# Side-chain swaps in a nanobody designed against an OmpA-like domain

The target was a bacterial OmpA-like peptidoglycan-associated protein, and the sequence used may represent a single domain of it. The site comprised a β-strand near the C-terminus, the loop and short helix leading into that strand, and the face of a neighbouring helix.

Target sequence: MEAAQARTTQPLTRIEVNGHTDTSGPARYNQGLSERRAAAVAAELVRLGVPRHEIVTRGLGQTQPMVPTPDNTREPQNRRVEIVLR

Starting nanobody (VHH) sequence: QVQLQESGGGLVQAGGSLRLSCAASGGARSLVIRAWFRQAPGKAREFAAGINWLDGRTDYEDSVKGRFTISRDNAKNTMYLQMNSLKPEDTAVYYCAARSYITEAGMGPIELYKYWGKGTQVTVSS

Computed backbone of the complex, before any changes:
Amino acid sequence: MEAAQARTTQPLTRIEVNGHTDTSGPARYNQGLSERRAAAVAAELVRLGVPRHEIVTRGLGQTQPMVPTPDNTREPQNRRVEIVLR
Amino acid sequence: QVQLQESGGGLVQAGGSLRLSCAASGGARSLVIRAWFRQAPGKAREFAAGINWLDGRTDYEDSVKGRFTISRDNAKNTMYLQMNSLKPEDTAVYYCAARSYITEAGMGPIELYKYWGKGTQVTVSS
Repeated sequence: MEAAQARTTQPLTRIEVNGHTDTSGPARYNQGLSERRAAAVAAELVRLGVPRHEIVTRGLGQTQPMVPTPDNTREPQNRRVEIVLR
Repeated sequence: QVQLQESGGGLVQAGGSLRLSCAASGGARSLVIRAWFRQAPGKAREFAAGINWLDGRTDYEDSVKGRFTISRDNAKNTMYLQMNSLKPEDTAVYYCAARSYITEAGMGPIELYKYWGKGTQVTVSS
């Protein structure tokens, strides 16, 4: 079974939950949406037994697209939540 | 590193059943979407079934709905594909696939999967 290993002076295990949006709609709204989506996924991880102190959430809004697009472009692949082990 | 290992393939008569397994290791806690793809002779690799590891939601290709069931065992970090009522057209190499993000594009787009097993052959004779 895999276990996360610590590399810092912070708690020894970190799971980053990063929320993202596409560029459609207002950036401020997308920032809030990305934060809410990350929080929802983090809550599911806690329900599945991941200790809350191991989880860090971030909402990145539309600022880090997975698929590059023009502004004001709907792209379902950019509307995402990513789980990163740190 | 992340490794996916399929097992359970084989030869079966039409109407029969098989259960495939995919064990994940090496960083698997981040693999929040896992899926089975299949590649029939002379055809492209296509989505068959997928599962959201966090909430257990599933999705299926239309041609396998009602016959195939994807499931998970979180303790063993293993997903399964129960294949019932098998048909000759189900003959394919079955691949376990996974990714570390959830998108609104759903589970089907093959280009979104980063991690792949080596595949296991399923052959359904008539």

Residues were numbered sequentially along each chain, without an antibody numbering scheme. Each round made one swap in the working design, meaning the best nanobody up to that point, and was judged against it. All structures and all changes in binding came from computation, and none was checked by experiment.

## 1. E111T

The CDR3 swap E111T was expected to make no real difference to binding. The glutamate had formed a hydrogen bond with target Q77, whereas the shorter threonine made no consistent contact with the target. That bond therefore appeared to contribute little, and the working design kept E111.

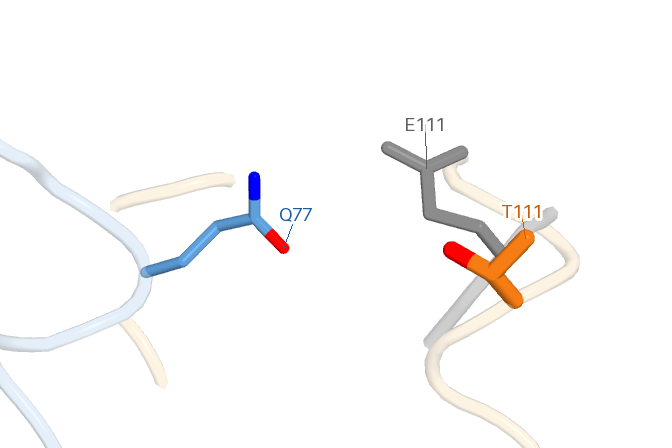
E111T beside target Q77, with the old side chain in gray, the new one in orange and target residues in blue, as in all close-ups. Dashes in these pictures mark polar contacts in a single prediction; the text follows the consensus of the predictions, so the two can differ.

## 2. L54R

Replacing L54 in CDR2 with arginine was expected to hurt binding severely. The leucine had rested against E44 on the target helix. Although arginine might in principle pair with that glutamate, the variant could not be placed reliably on the target, so its contacts were unknown. A long, charged side chain may have been hard to accommodate on this partly hydrophobic helix face. L54 was retained.

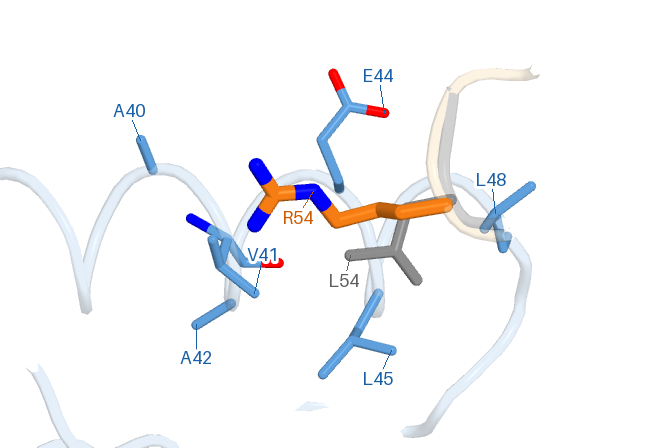
L54R, with the variant laid onto the earlier design's pose, shown with target A40, V41, A42, E44, L45 and L48.

## 3. A105V

A105V, in CDR3, was expected neither to help nor to hurt. Valine lay against target P76 and Q77 just as alanine had, while the adjacent binder residue E104 lost its backbone hydrogen bond with target P76. The extra bulk seemed to be tolerated without reaching any new partner, and the swap was not adopted.

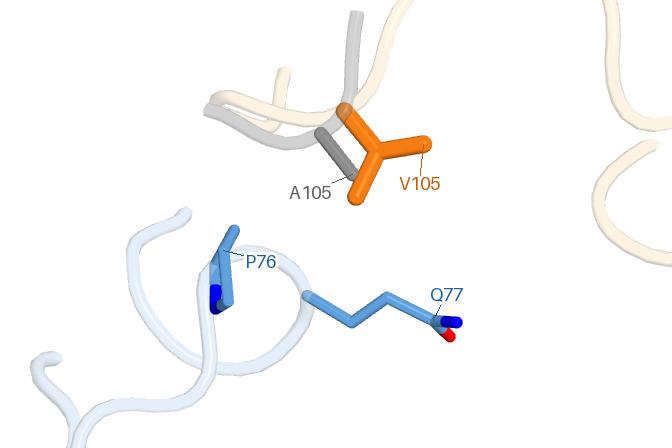
A105V next to target P76 and Q77.

## 4. G27K

In CDR1, G27K was expected to hurt binding. Glycine had only grazed target L85, and lysine made contact with both T13 and L85 of the target. Further away, however, binder T103 lost contact with target Q77. Glycine permits backbone shapes that other residues resist, so its removal may have altered the loop and how the nanobody sat. The working design kept G27.

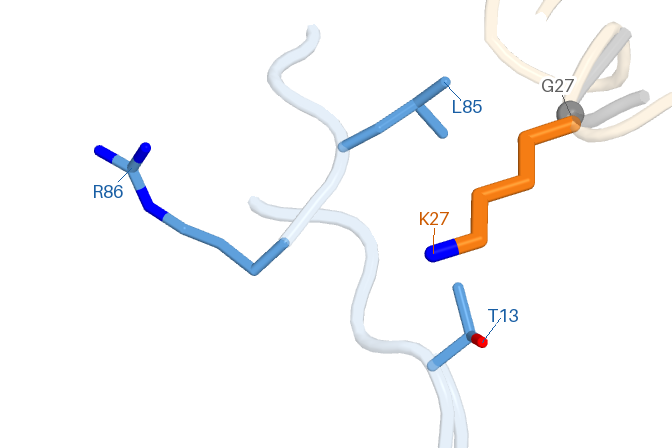
G27K, with the old binder laid onto the new pose, shown with target T13, L85 and R86.

## 5. E104D

Shortening E104 in CDR3 to aspartate was expected to help. Like glutamate, aspartate formed salt bridges with target R37 and R79, and it kept the backbone hydrogen bonds and close contact with target P76 and R79. The unchanged contacts did not explain the gain. One possibility was that a shorter side chain delivered the same charge while giving up less freedom of movement. D104 entered the working design.

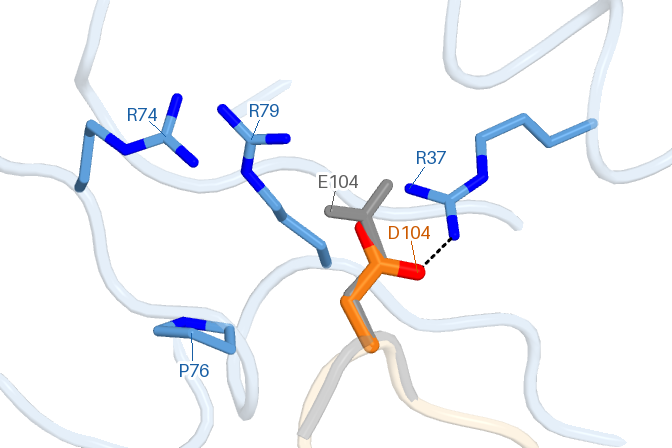
E104D among target R37, R74, P76 and R79.

## 6. T103I

A large loss of binding was predicted for T103I in CDR3. Threonine had nestled against target Q77 and R80, but isoleucine retained only R80. Its neighbours also suffered: binder D104 lost its backbone hydrogen bond with target P76, and binder A105 came away from target P76 and Q77. A larger, wholly nonpolar side chain apparently fitted poorly in these polar surroundings and displaced this stretch of the loop. The swap was discarded.

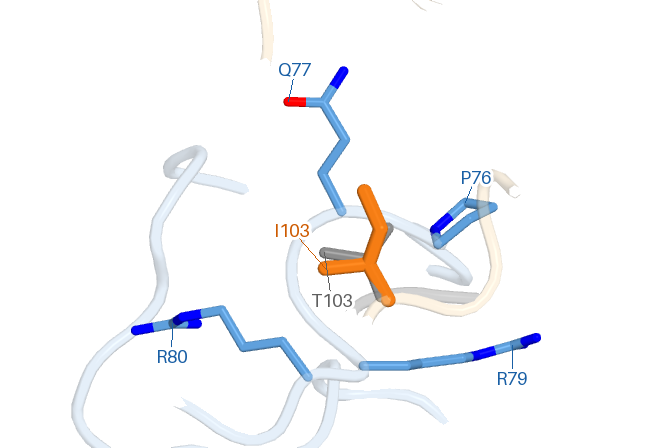
T103I with target P76, Q77, R79 and R80.

## 7. S100N

The CDR3 swap S100N was expected to help binding. Serine had paired with target I83 through a backbone-to-backbone hydrogen bond. Asparagine preserved that pairing and also used its side chain to bond to the I83 backbone. The exposed edge of a β-strand offers free peptide groups, and the amide probably had the length and polarity to engage them. N100 was carried forward alongside D104.

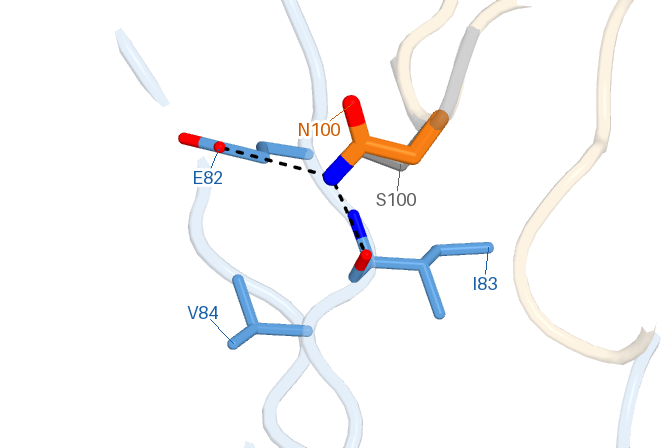
S100N beside target E82, I83 and V84.

## 8. I102V

Trimming I102 in CDR3 to valine was expected to leave binding about the same. The backbone hydrogen bond with target V81 persisted, and valine added side-chain contact with that residue. Meanwhile, a hydrogen bond that the working design made from the backbone of L54 to target R47 disappeared. Both side chains are β-branched and suit an extended backbone, which may explain the tolerance. I102 stayed.

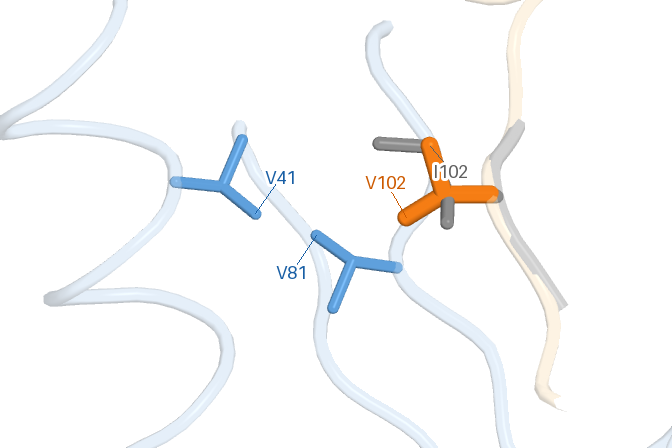
I102V near target V41 and V81.

## 9. D104F

D104F was expected to hurt binding badly. Phenylalanine kept the backbone hydrogen bonds with target P76 and R79, and lay against those residues and target R37. Being uncharged, it could not form aspartate's salt bridges with R37 and R79. The result suggested that these arginines needed an acidic partner, for which an aromatic surface was no substitute. The working design retained D104.

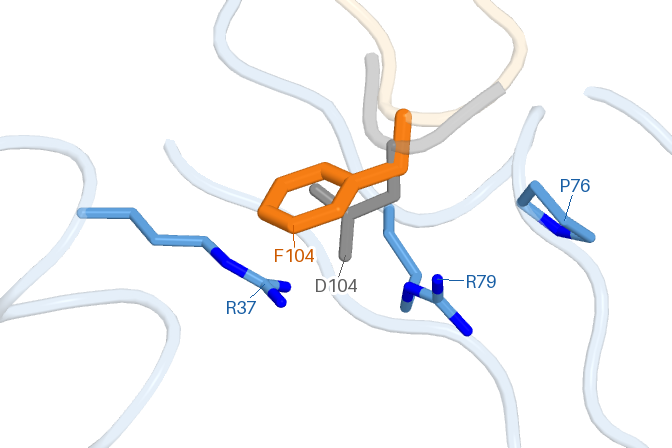
D104F with target R37, P76 and R79.

## 10. E111K

Reversing the charge at binder position 111 with E111K had no appreciable predicted effect. The glutamate's hydrogen bond to target Q77 gave way to a glancing contact from lysine. Together with round 1, this indicated that neither the bond nor the negative charge mattered much here, in contrast to position 104. E111 remained in place.

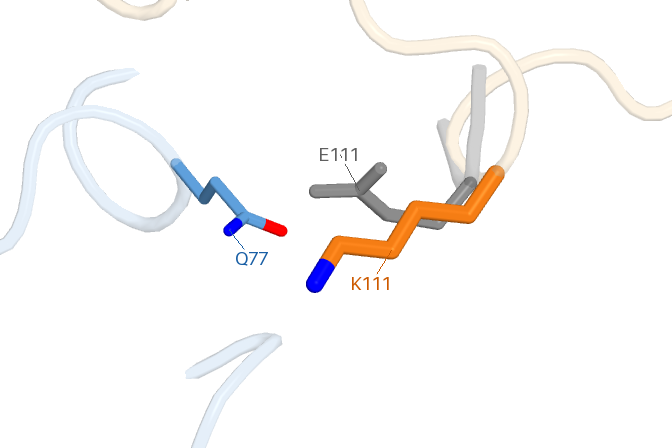
E111K beside target Q77.

## 11. Y101F

Y101F, which removed a hydroxyl group from CDR3, was expected to help. Tyrosine had lain against target M66 and E82, and phenylalanine kept those contacts while also reaching target R80. The hydroxyl had shown no hydrogen bond to the target. Without it, the ring may have settled more closely against the methionine and the aliphatic parts of the charged side chains. F101 joined N100 and D104 in the working design.

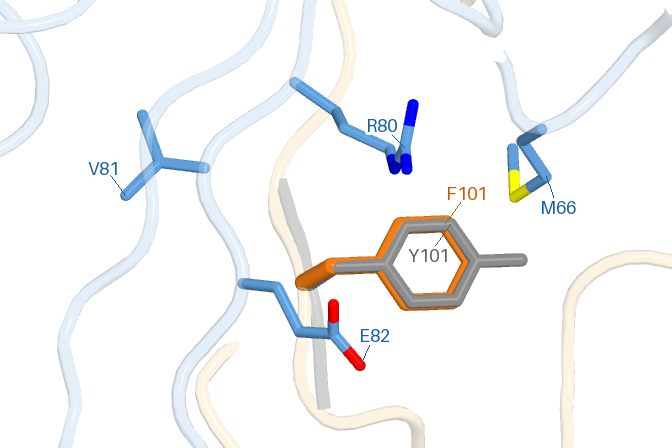
Y101F with target M66, R80, V81 and E82.

## 12. I102L

Little change in binding was expected from I102L. Leucine maintained the backbone hydrogen bond with target V81. Elsewhere, binder R29 gained contact with target L85, and the bond between the backbone of binder L54 and target R47 was lost. Since leucine is not β-branched, that feature was apparently not required, and the position seemed to act mainly through its backbone. The swap was not kept.

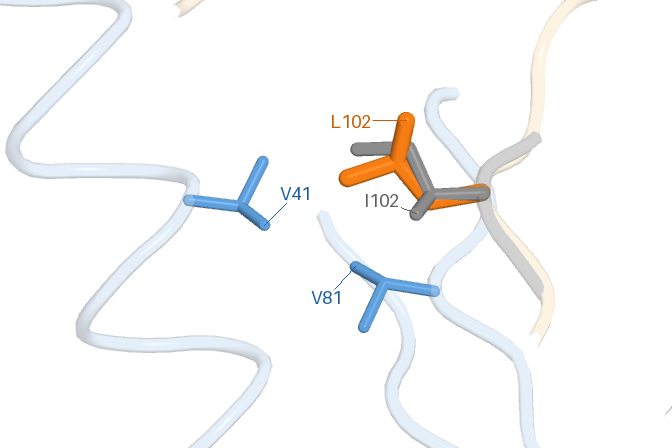
I102L near target V41 and V81.

## 13. I102V

I102V was tried again, now with F101 present, and was once more expected to be neutral. Valine kept the backbone bond to target V81 and rested against that residue, this time with no losses elsewhere. The similar outcome suggested that the added contact was worth little even when the rest of the interface held. The working design continued with I102.

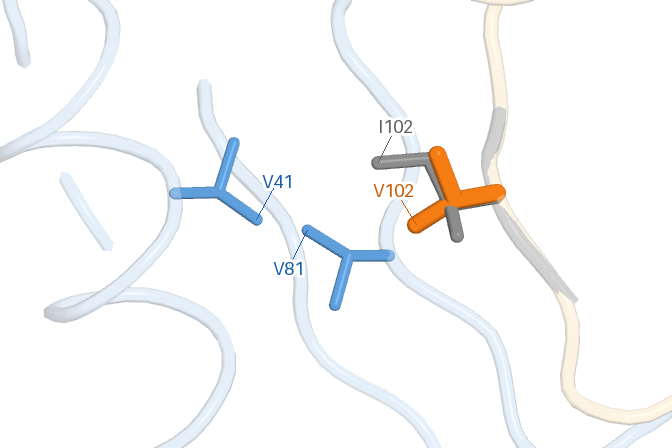
I102V in the F101 background, near target V41 and V81.

## 14. T103W

Placing tryptophan at binder position 103 was expected to hurt greatly. It touched target Q77 and R80, as threonine had. However, binder D104 lost both its backbone bond and its close contact with target P76, and binder A105 also parted from P76. As with isoleucine, a bulky hydrophobic group appeared to push the following residues off the target. T103 was retained.

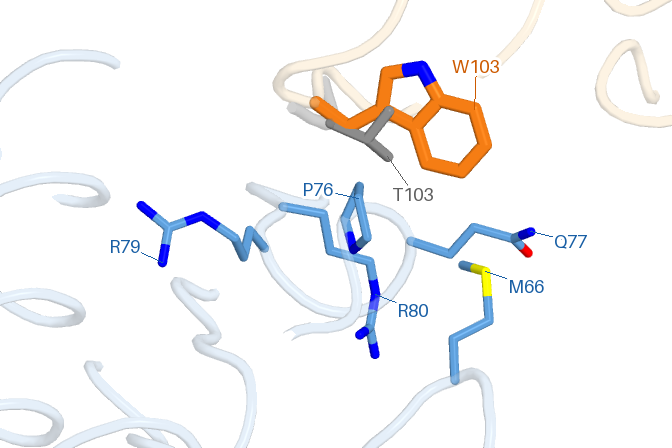
T103W with target M66, P76, Q77, R79 and R80.

## 15. S30A

In CDR1, S30A was expected to have essentially no effect. Alanine sat against target I83 and L85 just as serine had. The serine hydroxyl had shown no hydrogen bond to the target, and either small side chain seemed adequate against this hydrophobic part of the strand. The working design was unchanged.

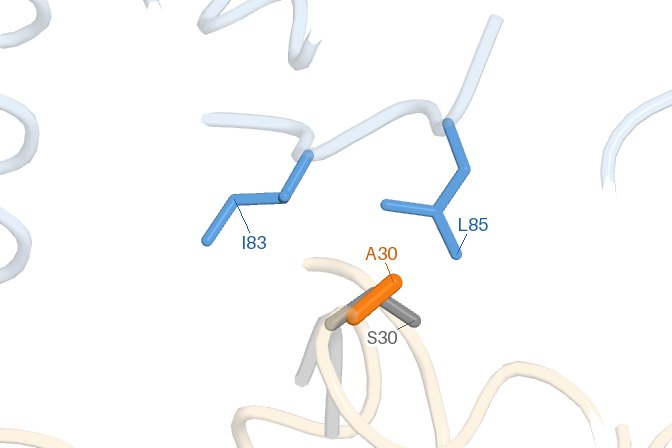
S30A against target I83 and L85.

## 16. R29W

The CDR1 swap R29W left predicted binding roughly where it was. Arginine had touched target I15 and formed a salt bridge with target E54. Tryptophan gave these up and lay against target L45 and V50 instead, while the backbone of binder L54 lost its bond to target R47. The new hydrophobic contacts may have offset the lost polar ones. R29 was kept.

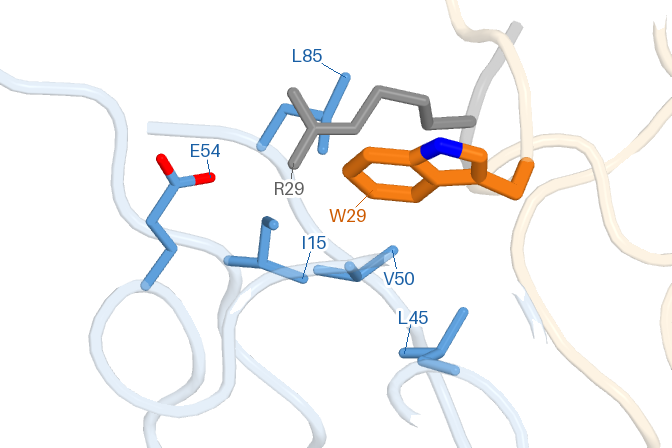
R29W with target I15, L45, V50, E54 and L85.

## 17. T103V

T103V was expected to hurt, though less than isoleucine or tryptophan had. Valine preserved the contacts with target Q77 and R80, and the only loss was the bond from the backbone of binder L54 to target R47. That bond had also vanished in neutral variants, so the contacts did not explain the result. Valine is close to threonine in shape but has a methyl in place of the hydroxyl, which pointed to a role for polarity as well as size. T103 stayed.

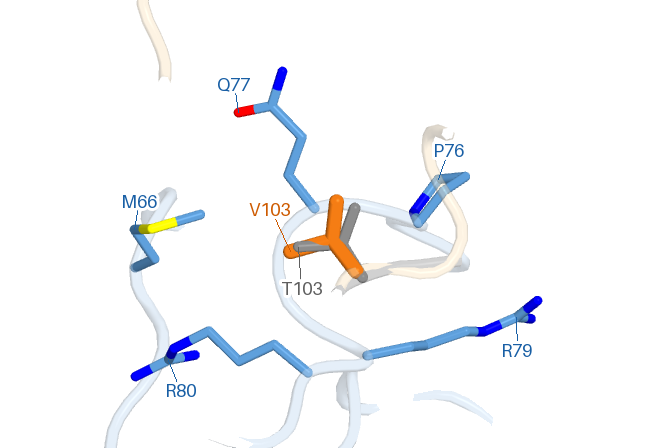
T103V with target M66, P76, Q77, R79 and R80.

## 18. N100M

Exchanging binder N100 for methionine was expected to hurt substantially. The backbone pairing with target I83 survived, but the side-chain bond to the I83 backbone did not. Binder R29 also lost contact with target I15, and binder L54 lost its bond to target R47. A long, nonpolar side chain probably could not satisfy the strand edge and may have shifted the other loops. The working design kept N100.

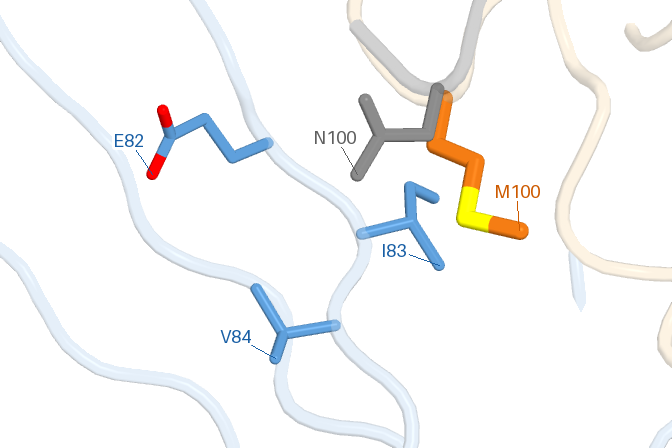
N100M beside target E82, I83 and V84.

## 19. T103D

T103D was expected to change binding very little. Aspartate remained against target Q77 and R80, with no losses elsewhere, although it formed no salt bridge with the arginine. It was the only tolerated replacement for this threonine and the only small, polar one tried, supporting the inference that the position preferred such side chains. It offered no advantage and was not adopted.

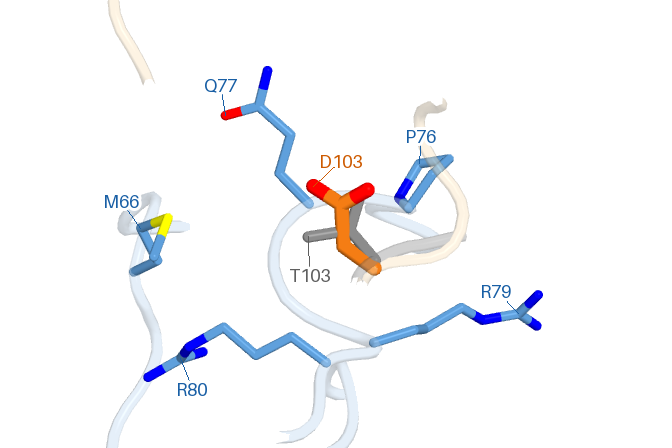
T103D with target M66, P76, Q77, R79 and R80.

## The final design and what the target wanted

The best design overall carried S100N, Y101F and E104D, all in CDR3. Its interface was modelled with confidence, and it was predicted to bind far better than the starting nanobody.

Final nanobody sequence: QVQLQESGGGLVQAGGSLRLSCAASGGARSLVIRAWFRQAPGKAREFAAGINWLDGRTDYEDSVKGRFTISRDNAKNTMYLQMNSLKPEDTAVYYCAARNFITDAGMGPIELYKYWGKGTQVTVSS

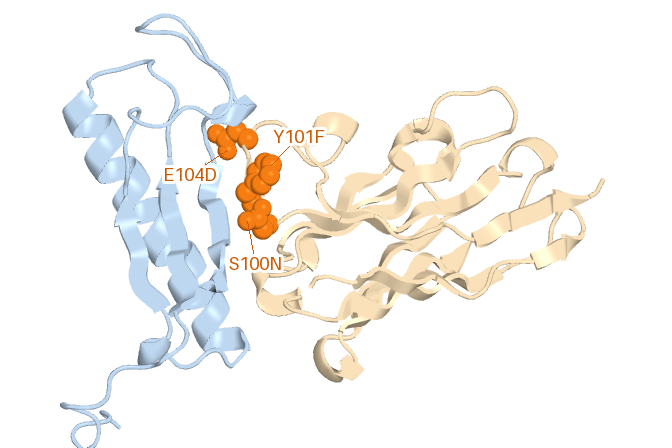
The final complex, with the target in pale blue, the binder in pale orange and the side chains that differ from the start as orange spheres.

The predictions favored an interface carried by binder residues 100 to 104, whose backbone bonded to target I83, V81, R79 and P76. Position 100 did best with asparagine, whose amide also reached the target backbone, and position 101 with phenylalanine against target M66, R80 and E82. Position 102 accepted isoleucine, valine or leucine. Position 103 called for a small polar residue, threonine or aspartate, beside target Q77 and R80. Position 104 called for an acid to pair with target R37 and R79, preferably aspartate.

Outside this stretch, the predictions favored keeping leucine at binder position 54 against the target helix and glycine at position 27, although only one alternative was tried at each. Binder positions 29, 30, 105 and 111 tolerated the swaps tested without benefiting from them. The changes predicted to be worth avoiding were methionine at 100, hydrophobic residues at 103, phenylalanine in place of the acid at 104, arginine at 54 and lysine at 27.